# A minibinder against a glycosyltransferase

An asparagine stands out from a surface loop of the target, a glycosyltransferase, with its polar amide beside a stretch of leucine, methionine and phenylalanine side chains. A 75-residue minibinder is modelled against this surface. All structures and outcomes here are computed rather than measured, with the effect of each edit inferred from how a predictive model rates the interface.

Target sequence: MNIEKPVFFIGYDPKEDIAYRVCKQSILNNSSSTIKVFALKQFELRSMGFYNRIKDPLASTEFTYTRFLVPALMNYKGWAVFCDSDILFLEDPNKLFNKLSEDKAVYCVKHDYTPSEKHKMDGQQQTIYPRKNWSSFIIFNCSHPSNKKLSIDLVNKETGSYLHQFKWLKDIEIGDLDERWNWLEGWTSKHNSESPFAVHFTRGGPWFDEWKDVEYADLWNKEKNNYLKSKFKI

Starting binder: DEEDSSLEEQMERVLNNLFERKAAAGGFDDEELEEILELKQRFESGEFDLELMQEFLDLVFSDDDDEDEDEDEEE

Backbone model:
């Protein structure tokens, strides 16, 4: 399938602006073609009337819900990628589109995360976070009929659990993306001996003092330096 | 369809509000005005394709990084 002019949306948190800048730089620097990249800024989406949720003190990020506005922002046309800002691309992002099927509404890495503690202590599945991190990197087939269910109204009213578990879709409409594109730092290397295409600093990234020596920090800092040179012409 | 019309109407309102804010803030240069008017005409024609939506996103989303790149040279 030939995907023309893909669009990337990166979740934006003003408190972690440098993470966004490095993520964007890593997409642009590795790309073999021009890619449009937009920051999903909650305050702009509110100003435009696309986002109106009351602030959720339990939301972990500024983009917990706004990532699901992507199909509507594309007016349900074409293909677009959402990713968290704590991701560093190491491979050409155009390769994401090489083997996609129009039958899938989304593609994501289906992490086989099995919580080790809760299913025996209280016997409930609700303490398990199924599909953890699946929504941190999403390829949207924005024109897929099932994605029309992600209306602006639904995204503004539905639960985080419904949205982050892709409950507007049937399971067969969720395509599987190579896990190297959402490489969970500290976890994916325990079962995958290959190299990441994109590193996800789920525990904390190098912009935090306590994580400045985390695996892949050197690559992250190299990309930060590329961004700074571009911005300040140094 | 009513839902499609509502979303596209909301996008058109966003564009109109952007135009009015820029006009109130001291106007546009001629190139900015032409771009906005051309985009408005395409929205009114009802031909919503991928290129139009990407141009809409370019216009309504701020992107100070791209604006900060300096292409001017010293004389």
């Amino acid at each position: 399938m030939n995907i023309e002019k893909p669009v990337f949306f990166i979740g934006y948190d003003p408190k972690e602006d440098i993470a966004y800048r490095v993520c964007k730089q890593s997409i642009l620097n590795n790309s073999s073609s021009t890619i449009k990249v937009f920051a999903l800024k909650q305050f702009e989406l509110r100003s435009m009337g696309f986002y109106n949720r009351i602030k959720d003190p339990l939301a972990s990020t500024e983009f917990t819900y706004t990532r699901f506005l992507v199909p509507a922002l594309m007016n349900y046309k074409g293909w677009a990628v959402f990713c968290d800002s704590d991701i560093l691309f190491l491979e050409d992002p155009n390769k994401l589109f090489n083997k996609l099927s129009e039958d899938k509404a989304v593609y994501c890495v289906k992490h086989d995360y099995t919580p080790s503690e809760k299913h025996k202590m209280d016997g409930q599945q609700q303490t398990i976070y199924p599909r953890k991190n699946w929504s941190s990197f999403i390829i949207f087939n924005c024109s897929h009929p099932s994605n029309k269910k992600l209306s602006i109204d639904l995204v503004n009213k539905e639960t985080g659990s419904y949205l982050h578990q892709f409950k507007w879709l049937k399971d067969i409409e969720i395509g599987d993306l190579d896990e190297r594109w959402n490489w969970l730092e500290g976890w994916t290397s325990k079962h995958n001996s290959e190299s990441p295409f994109a590193v996800h600093f789920t525990r904390g990234g190098p912009w935090f003092d306590e994580w400045k020596d985390v695996e892949y920090a050197d690559l992250w800092n190299k990309e930060k330096n590329n961004y700074l040179k571009s911005k300040f012409k140094i | 369809d009513e839902e499609d019309s509502s979303l596209e109407e909301q996008m058109e309102r966003v564009l109109n509000n952007l135009f009015e804010r820029k006009a109130a803030a001291g106007g546009f240069d001629d190139e900015e005005l032409e771009e906005i008017l051309e985009l408005k005409q395409r929205f009114e024609s009802g031909e919503f394709d991928l290129e139009l939506m990407q141009e809409f996103l370019d216009l309504v989303f701020s992107d100070d990084d791209d604006e900060d790149e300096d292409e001017d040279e010293e004389e």

The starting binder's first and third helices flank that asparagine, the target's Asn75, and an acidic tail trails behind them. Each mutant is built from the best design so far, called the parent, and compared with it.

## The third helix and the tail

The first mutant has tyrosine in place of Met53 and glutamine in place of Asp70. The binder's Met53 lies against the target's Asn75, and Asp70 forms a salt bridge with the target's Lys233. Predicted binding is sharply reduced, and the parent stays. The model cannot place this mutant reliably, so its contacts are unknown. A rigid ring may fit poorly where flexible methionine sat, or the lost charge may matter.

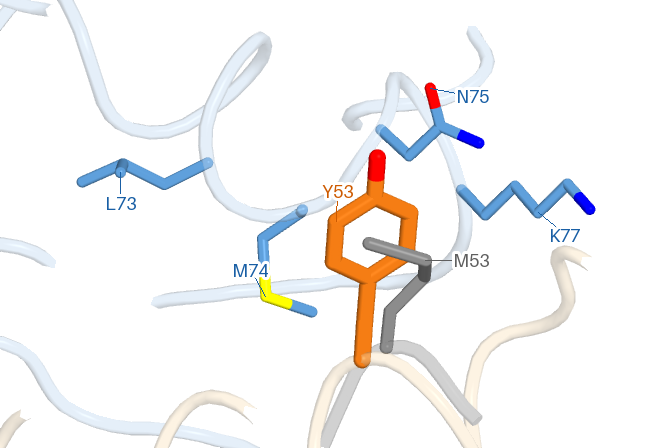
Tyrosine in place of Met53 near the target's Leu73, Met74, Asn75 and Lys77, with the old side chain gray, the new one orange and target residues blue. The close-ups each come from a single predicted structure, whose polar contacts are dashed; the description keeps to bonds found in a majority of the models.

## The first helix and the loop after the third

Next come valine in place of Met11, which touches the target's Leu73 and Asn75, and tyrosine in place of Ser62, which hydrogen-bonds to the target's Lys41 and Glu44. The calculation strongly disfavors the pair. No dependable binding arrangement emerges. Valine may be too short to reach the surface, and tyrosine too bulky for serine's polar niche.

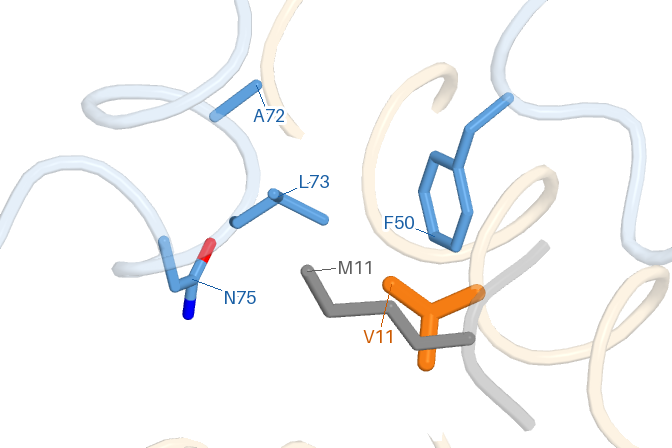
Valine in place of Met11, with the target's Phe50, Ala72, Leu73 and Asn75.

Another mutant carries glutamate in place of Leu7 and threonine in place of Ser62. Leu7 nestles among the target's Ala72, Asn75, Tyr76 and Ile152, while Ser62 bonds to its Lys41 and Glu44. Computed binding goes down steeply, and the binder's position is again uncertain. Threonine keeps a hydroxyl, so the likelier problem is a charge in leucine's largely nonpolar pocket, though the edits are not tested apart.

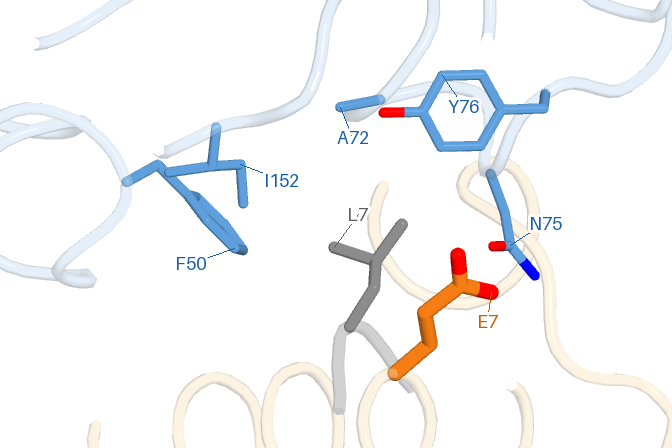
Glutamate in place of Leu7, overlaid on the parent's pose, with the target's Ala72, Asn75, Tyr76 and Ile152.

Phenylalanine in place of Met11 is paired with glutamate in place of Asp58. Met11 contacts the target's Leu73 and Asn75, and Asp58 rests on its Lys36 and Phe38, forming a salt bridge with the lysine. These edits are expected to enhance affinity, and the mutant becomes the parent. Phe11 lies against the target's Phe50 and Asn75, while Glu58 keeps the aspartate's contacts. The binder's Glu8, Gln10 and Phe48 lose hydrogen bonds. Aromatic packing against Phe50 plausibly outweighs those losses, but the longer acid may also contribute.

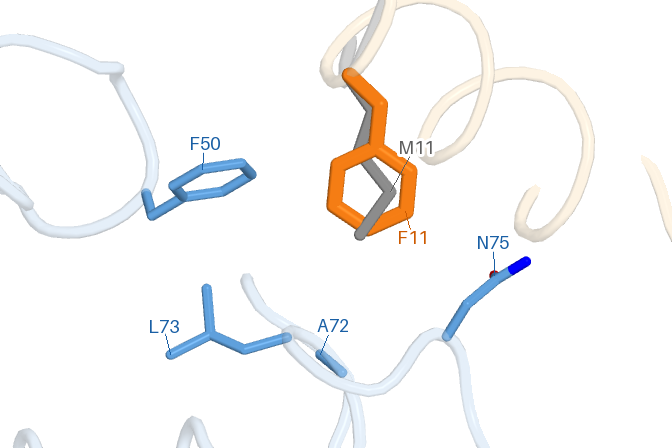
Phenylalanine in place of Met11, with the target's Phe50, Ala72, Leu73 and Asn75.

## The third helix and its flanking loops

Aspartate in place of Gln54 comes with alanine in place of Ser62. Gln54 hydrogen-bonds to the target's Lys36 and to the backbone of its Lys5, and leans on its Val7. Ser62 bonds to the target's Lys41 and Glu44. A large reduction in affinity is expected. The model settles on no trustworthy complex, perhaps because aspartate is shorter than glutamine and lacks its donor amide, while alanine has no hydroxyl to offer.

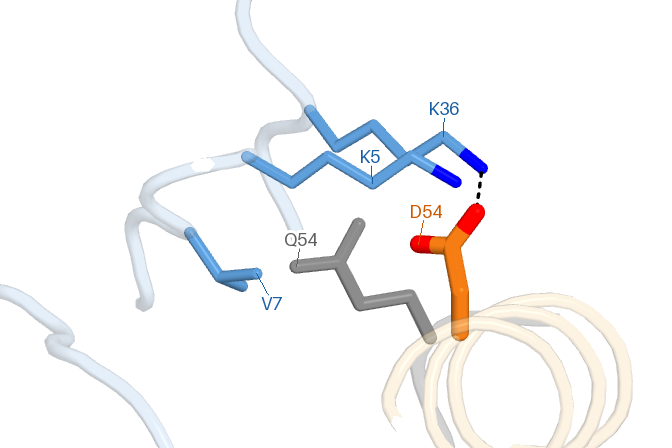
Aspartate in place of Gln54, with the target's Lys5, Val7 and Lys36.

In the loop before the third helix, the edits are glutamine in place of Phe48 and glutamine in place of Asp49. Phe48 only grazes the target's Asn75 and Lys77, and Asp49 just brushes that lysine. The mutant is heavily disfavored by the calculation and has no reliable placement. Such light contacts do not explain the drop. Phe48 may support the binder's own fold, and Asp49 may help start the helix.

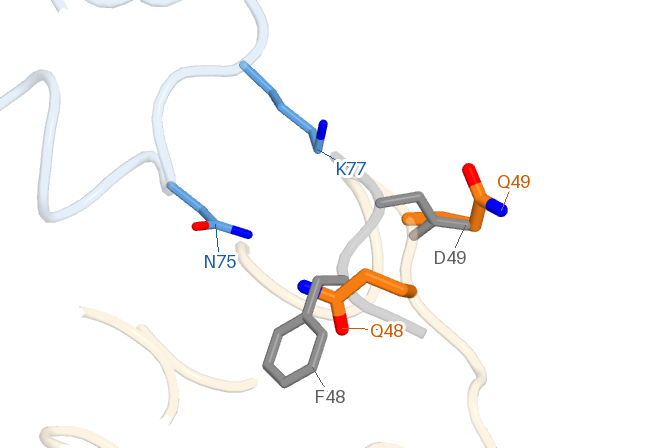
Glutamine in place of both Phe48 and Asp49, with the target's Asn75 and Lys77.

Aspartate in place of Gln54 returns, now with arginine in place of Leu57. Gln54 engages the target's Lys5, Val7 and Lys36, and Leu57 sits on its Phe38. Predicted binding is greatly reduced. Asp54 keeps only a faint contact with Lys5. Arg57 lies along the target's Phe38 and Met74 and hydrogen-bonds to the backbone of its Leu73. The binder's Asp63 gains a bond to the target's Tyr20, but the binder's Leu50 and Phe61 lose packing. The new bonds seem not to repay the lost glutamine contacts and the charge brought onto a nonpolar surface.

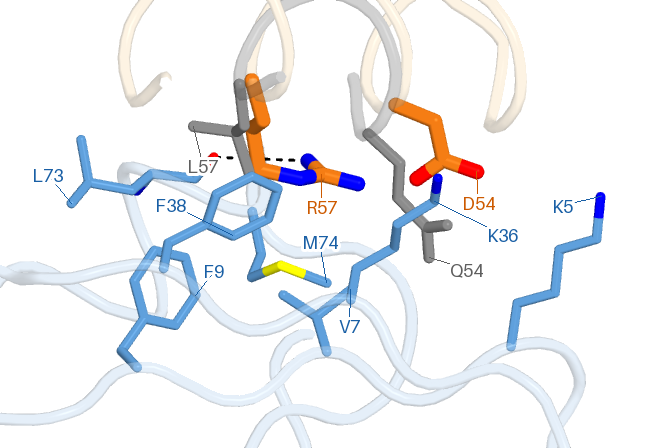
Arginine in place of Leu57 and aspartate in place of Gln54, with the target's Lys5, Val7, Phe9, Lys36, Phe38, Leu73 and Met74.

## The nonpolar faces of the two helices

The next mutant has alanine in place of Leu7, which fits against the target's Ala72, Tyr76 and Ile152, and threonine in place of Glu8, which skims its Asn75. Computed binding goes far down. Ala7 hardly reaches the leucine's partners, and Thr8 stays at the fringe of Asn75. The binder's Gln10 and Phe11 pick up some packing, but an underfilled pocket at position 7 is the likely cost.

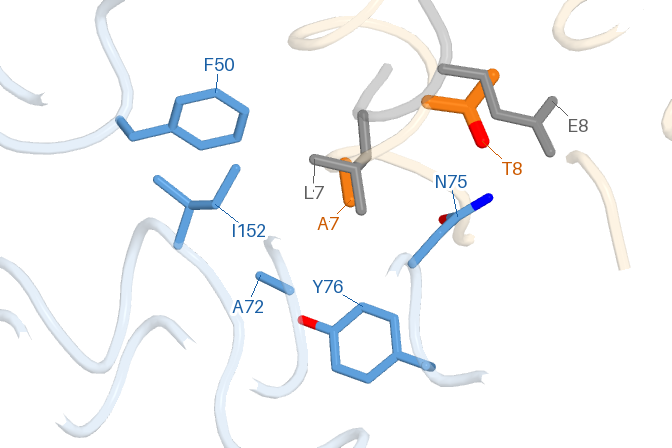
Alanine in place of Leu7 and threonine in place of Glu8, with the target's Ala72, Asn75, Tyr76 and Ile152.

Aspartate in place of Phe11 is combined with valine in place of Phe61. Phe11 meets the target's Phe50 and Asn75, and Phe61 is cradled by its Phe9, Phe38, Leu45 and Met48. The calculation disfavors this mutant by a wide margin and cannot position it with confidence. Both edits remove a large ring from a nonpolar contact and one adds a charge, so either could be responsible.

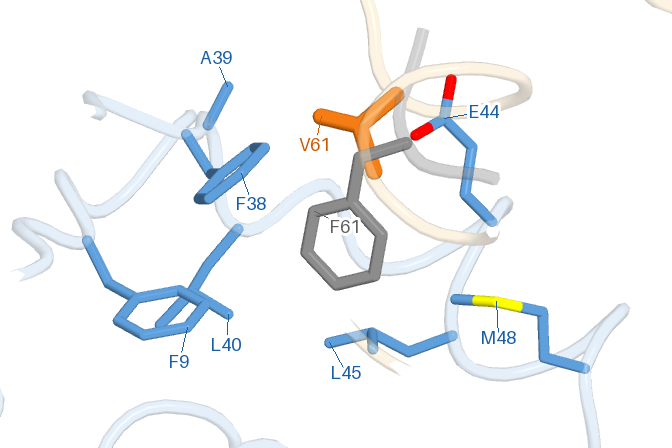
Valine in place of Phe61, with the target's Phe9, Phe38, Leu45 and Met48.

Glycine in place of Leu7 accompanies tyrosine in place of Phe11. Leu7 touches the target's Ala72, Tyr76 and Ile152, and Phe11 its Phe50 and Asn75. The edits are expected to reduce affinity substantially. The binder shifts on the target, and Gly7 holds no lasting contact. Tyr11 stays against Asn75 and hydrogen-bonds to the target's backbone at Ala72 and Asn75, but leaves Phe50. New contacts there and elsewhere apparently cannot make up for the lost nonpolar packing, and glycine may also loosen the helix.

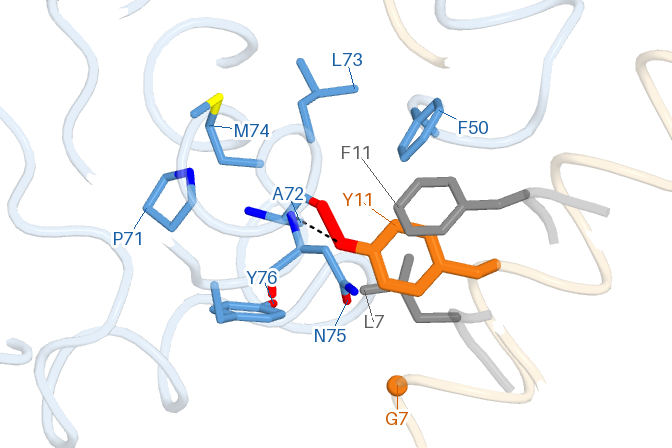
Tyrosine in place of Phe11 and glycine in place of Leu7, with the target's Phe50, Ala72, Leu73, Asn75 and Tyr76.

## The polar rim and the target's strands

Here the edits are histidine in place of Glu8 and arginine in place of Glu58. Glu8 is in marginal contact with the target's Asn75, while Glu58 rests on its Lys36 and Phe38 and forms a salt bridge with the lysine. Predicted binding is improved, and this mutant takes over as the parent. His8 hydrogen-bonds to Asn75, and the binder's Asp63 gains a bond to the target's Tyr20. Arg58 gives up the salt bridge and merely brushes Phe38, so that bridge appears dispensable. The histidine's bond is a plausible source of the gain, although neither edit is tested alone.

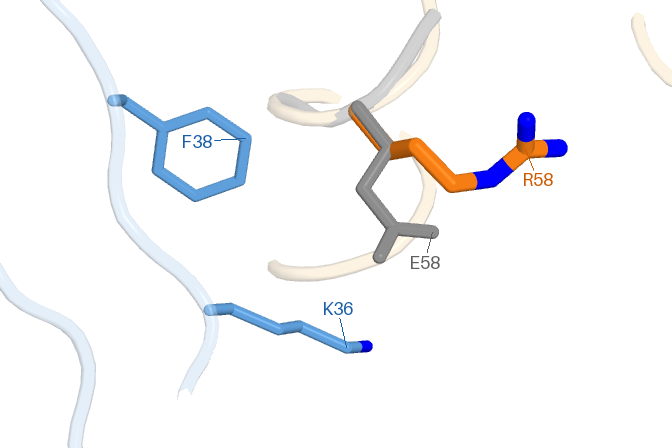
Arginine in place of Glu58, with the target's Lys36 and Phe38.

Arginine in place of Leu57 is now paired with glutamate in place of Asp72. In this parent, Leu57 covers the target's Phe9 and Phe38, and the binder's Asp72 makes no consistent contact. Computed binding goes down sharply, with no credible arrangement of the chains. The tail edit is conservative, which points toward the charge placed against the aromatic rings.

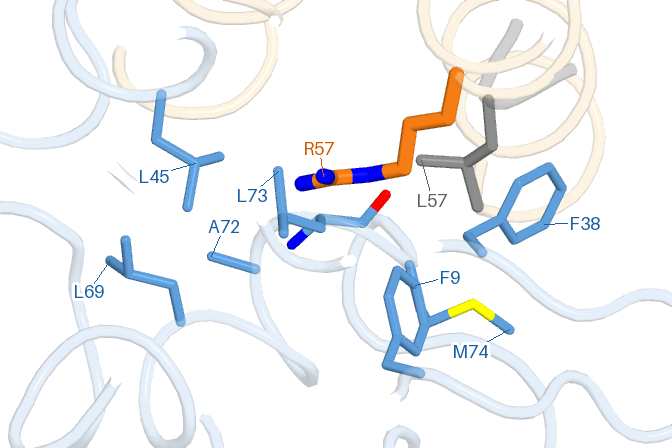
Arginine in place of Leu57, overlaid on the parent's pose, with the target's Phe9, Phe38, Leu73 and Met74.

A further mutant has arginine in place of Leu57, on the target's Phe9 and Phe38, and glutamate in place of Arg58, at the edge of that Phe38. It is strongly disfavored by the calculation, and its placement is unresolved. Glu58 was present in the previous parent, so the arginine at position 57 is the more probable cause.

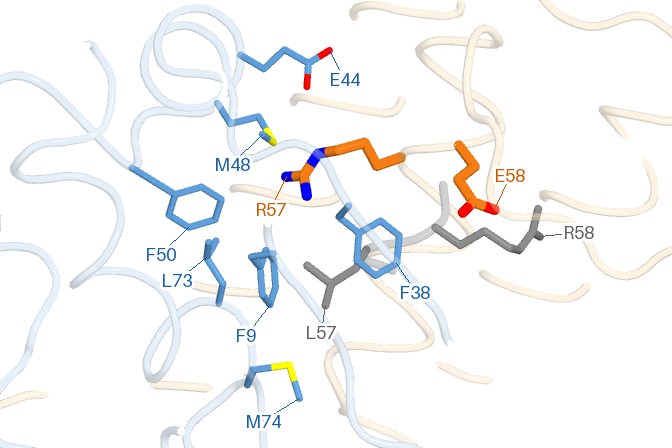
Arginine in place of Leu57 and glutamate in place of Arg58, overlaid on the parent's pose, with the target's Phe9, Phe38, Met48 and Leu73.

## The periphery and the Leu57 patch

In the tail, the edits are histidine in place of Asp66, which forms a salt bridge with the target's Lys24, and asparagine in place of Asp68, which has no stable partner. Predicted binding is essentially unchanged, and the parent is kept. Neither new residue holds on to the target. The binder's Asp64 takes over the bridge to Lys24, while its Asp63 and Asp65 lose their links to the target's Tyr20 and Arg21. The tail's acids seem able to stand in for one another.

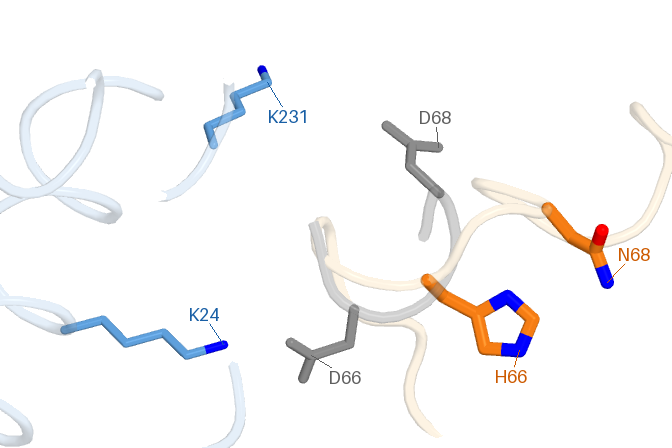
Histidine in place of Asp66 and asparagine in place of Asp68, with the target's Lys24 and Lys231.

Histidine in place of Glu32 is tried with arginine in place of Leu57. Glu32, in the second helix, makes no regular contact with the target, whereas Leu57 lies on its Phe9 and Phe38. Affinity is expected to be much reduced, and the model again finds no secure fit. Every mutant with Arg57 fares badly whatever edit accompanies it, suggesting that this patch needs a nonpolar partner.

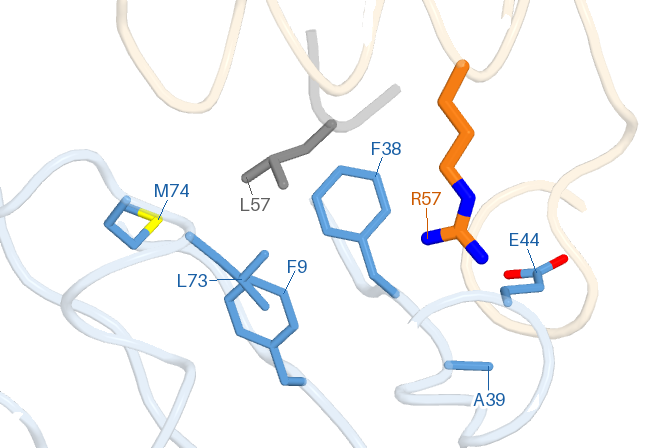
Arginine in place of Leu57, overlaid on the parent's pose, with the target's Phe9, Phe38, Leu73 and Met74.

Near the binder's N-terminus, the edits are glutamine in place of Glu3 and alanine in place of Glu9. Neither glutamate keeps steady hold of the target. Computed binding stays about level, so the edits are not carried forward. Gln3 only grazes the target's Lys148 and Ala9 remains out of contact, as expected for positions outside the main interface.

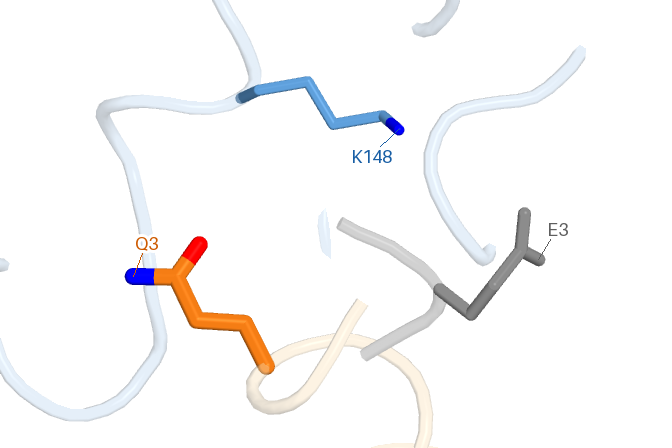
Glutamine in place of Glu3 near the target's Lys148, with the parent overlaid on the mutant's pose.

## The whole interface

The best design has histidine in place of Glu8, phenylalanine in place of Met11 and arginine in place of Asp58. Its predicted binding is greatly improved over the start, and the model is confident in its interface.

Final binder: DEEDSSLHEQFERVLNNLFERKAAAGGFDDEELEEILELKQRFESGEFDLELMQEFLRLVFSDDDDEDEDEDEEE

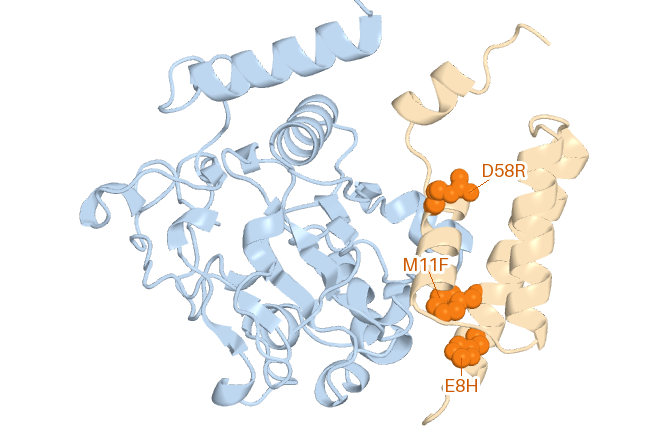
The final complex, with the target pale blue, the binder pale orange and the side chains that differ from the start as orange spheres.

Because the edits come in pairs, the preferences at single positions are inferences. The predictions favor a nonpolar core. Binder position 7 suits leucine against the target's Tyr76 and Ile152, and position 11 suits phenylalanine against its Phe50 and Asn75. The binder's Leu57 and Phe61 cover the target's Phe9 and Phe38, with Phe61 also reaching its Leu45, Met48 and Leu73. Charged or much smaller side chains at these core positions appear only in disfavored mutants.

Around that core, the predictions favor polar groups with the reach to hydrogen-bond: His8 to the target's Asn75, Gln54 to its Lys36 and the backbone of its Lys5, and Ser62 to its Glu44. The binder's Met53 and its Phe48–Asp49 loop, both near Asn75, also seem best retained. Position 58 does not appear to need an acid, and individual acids at the N-terminal end or in the tail can be replaced with little predicted effect. The main thing to avoid is trading nonpolar packing for a new hydrogen bond or a buried charge, above all at binder position 57.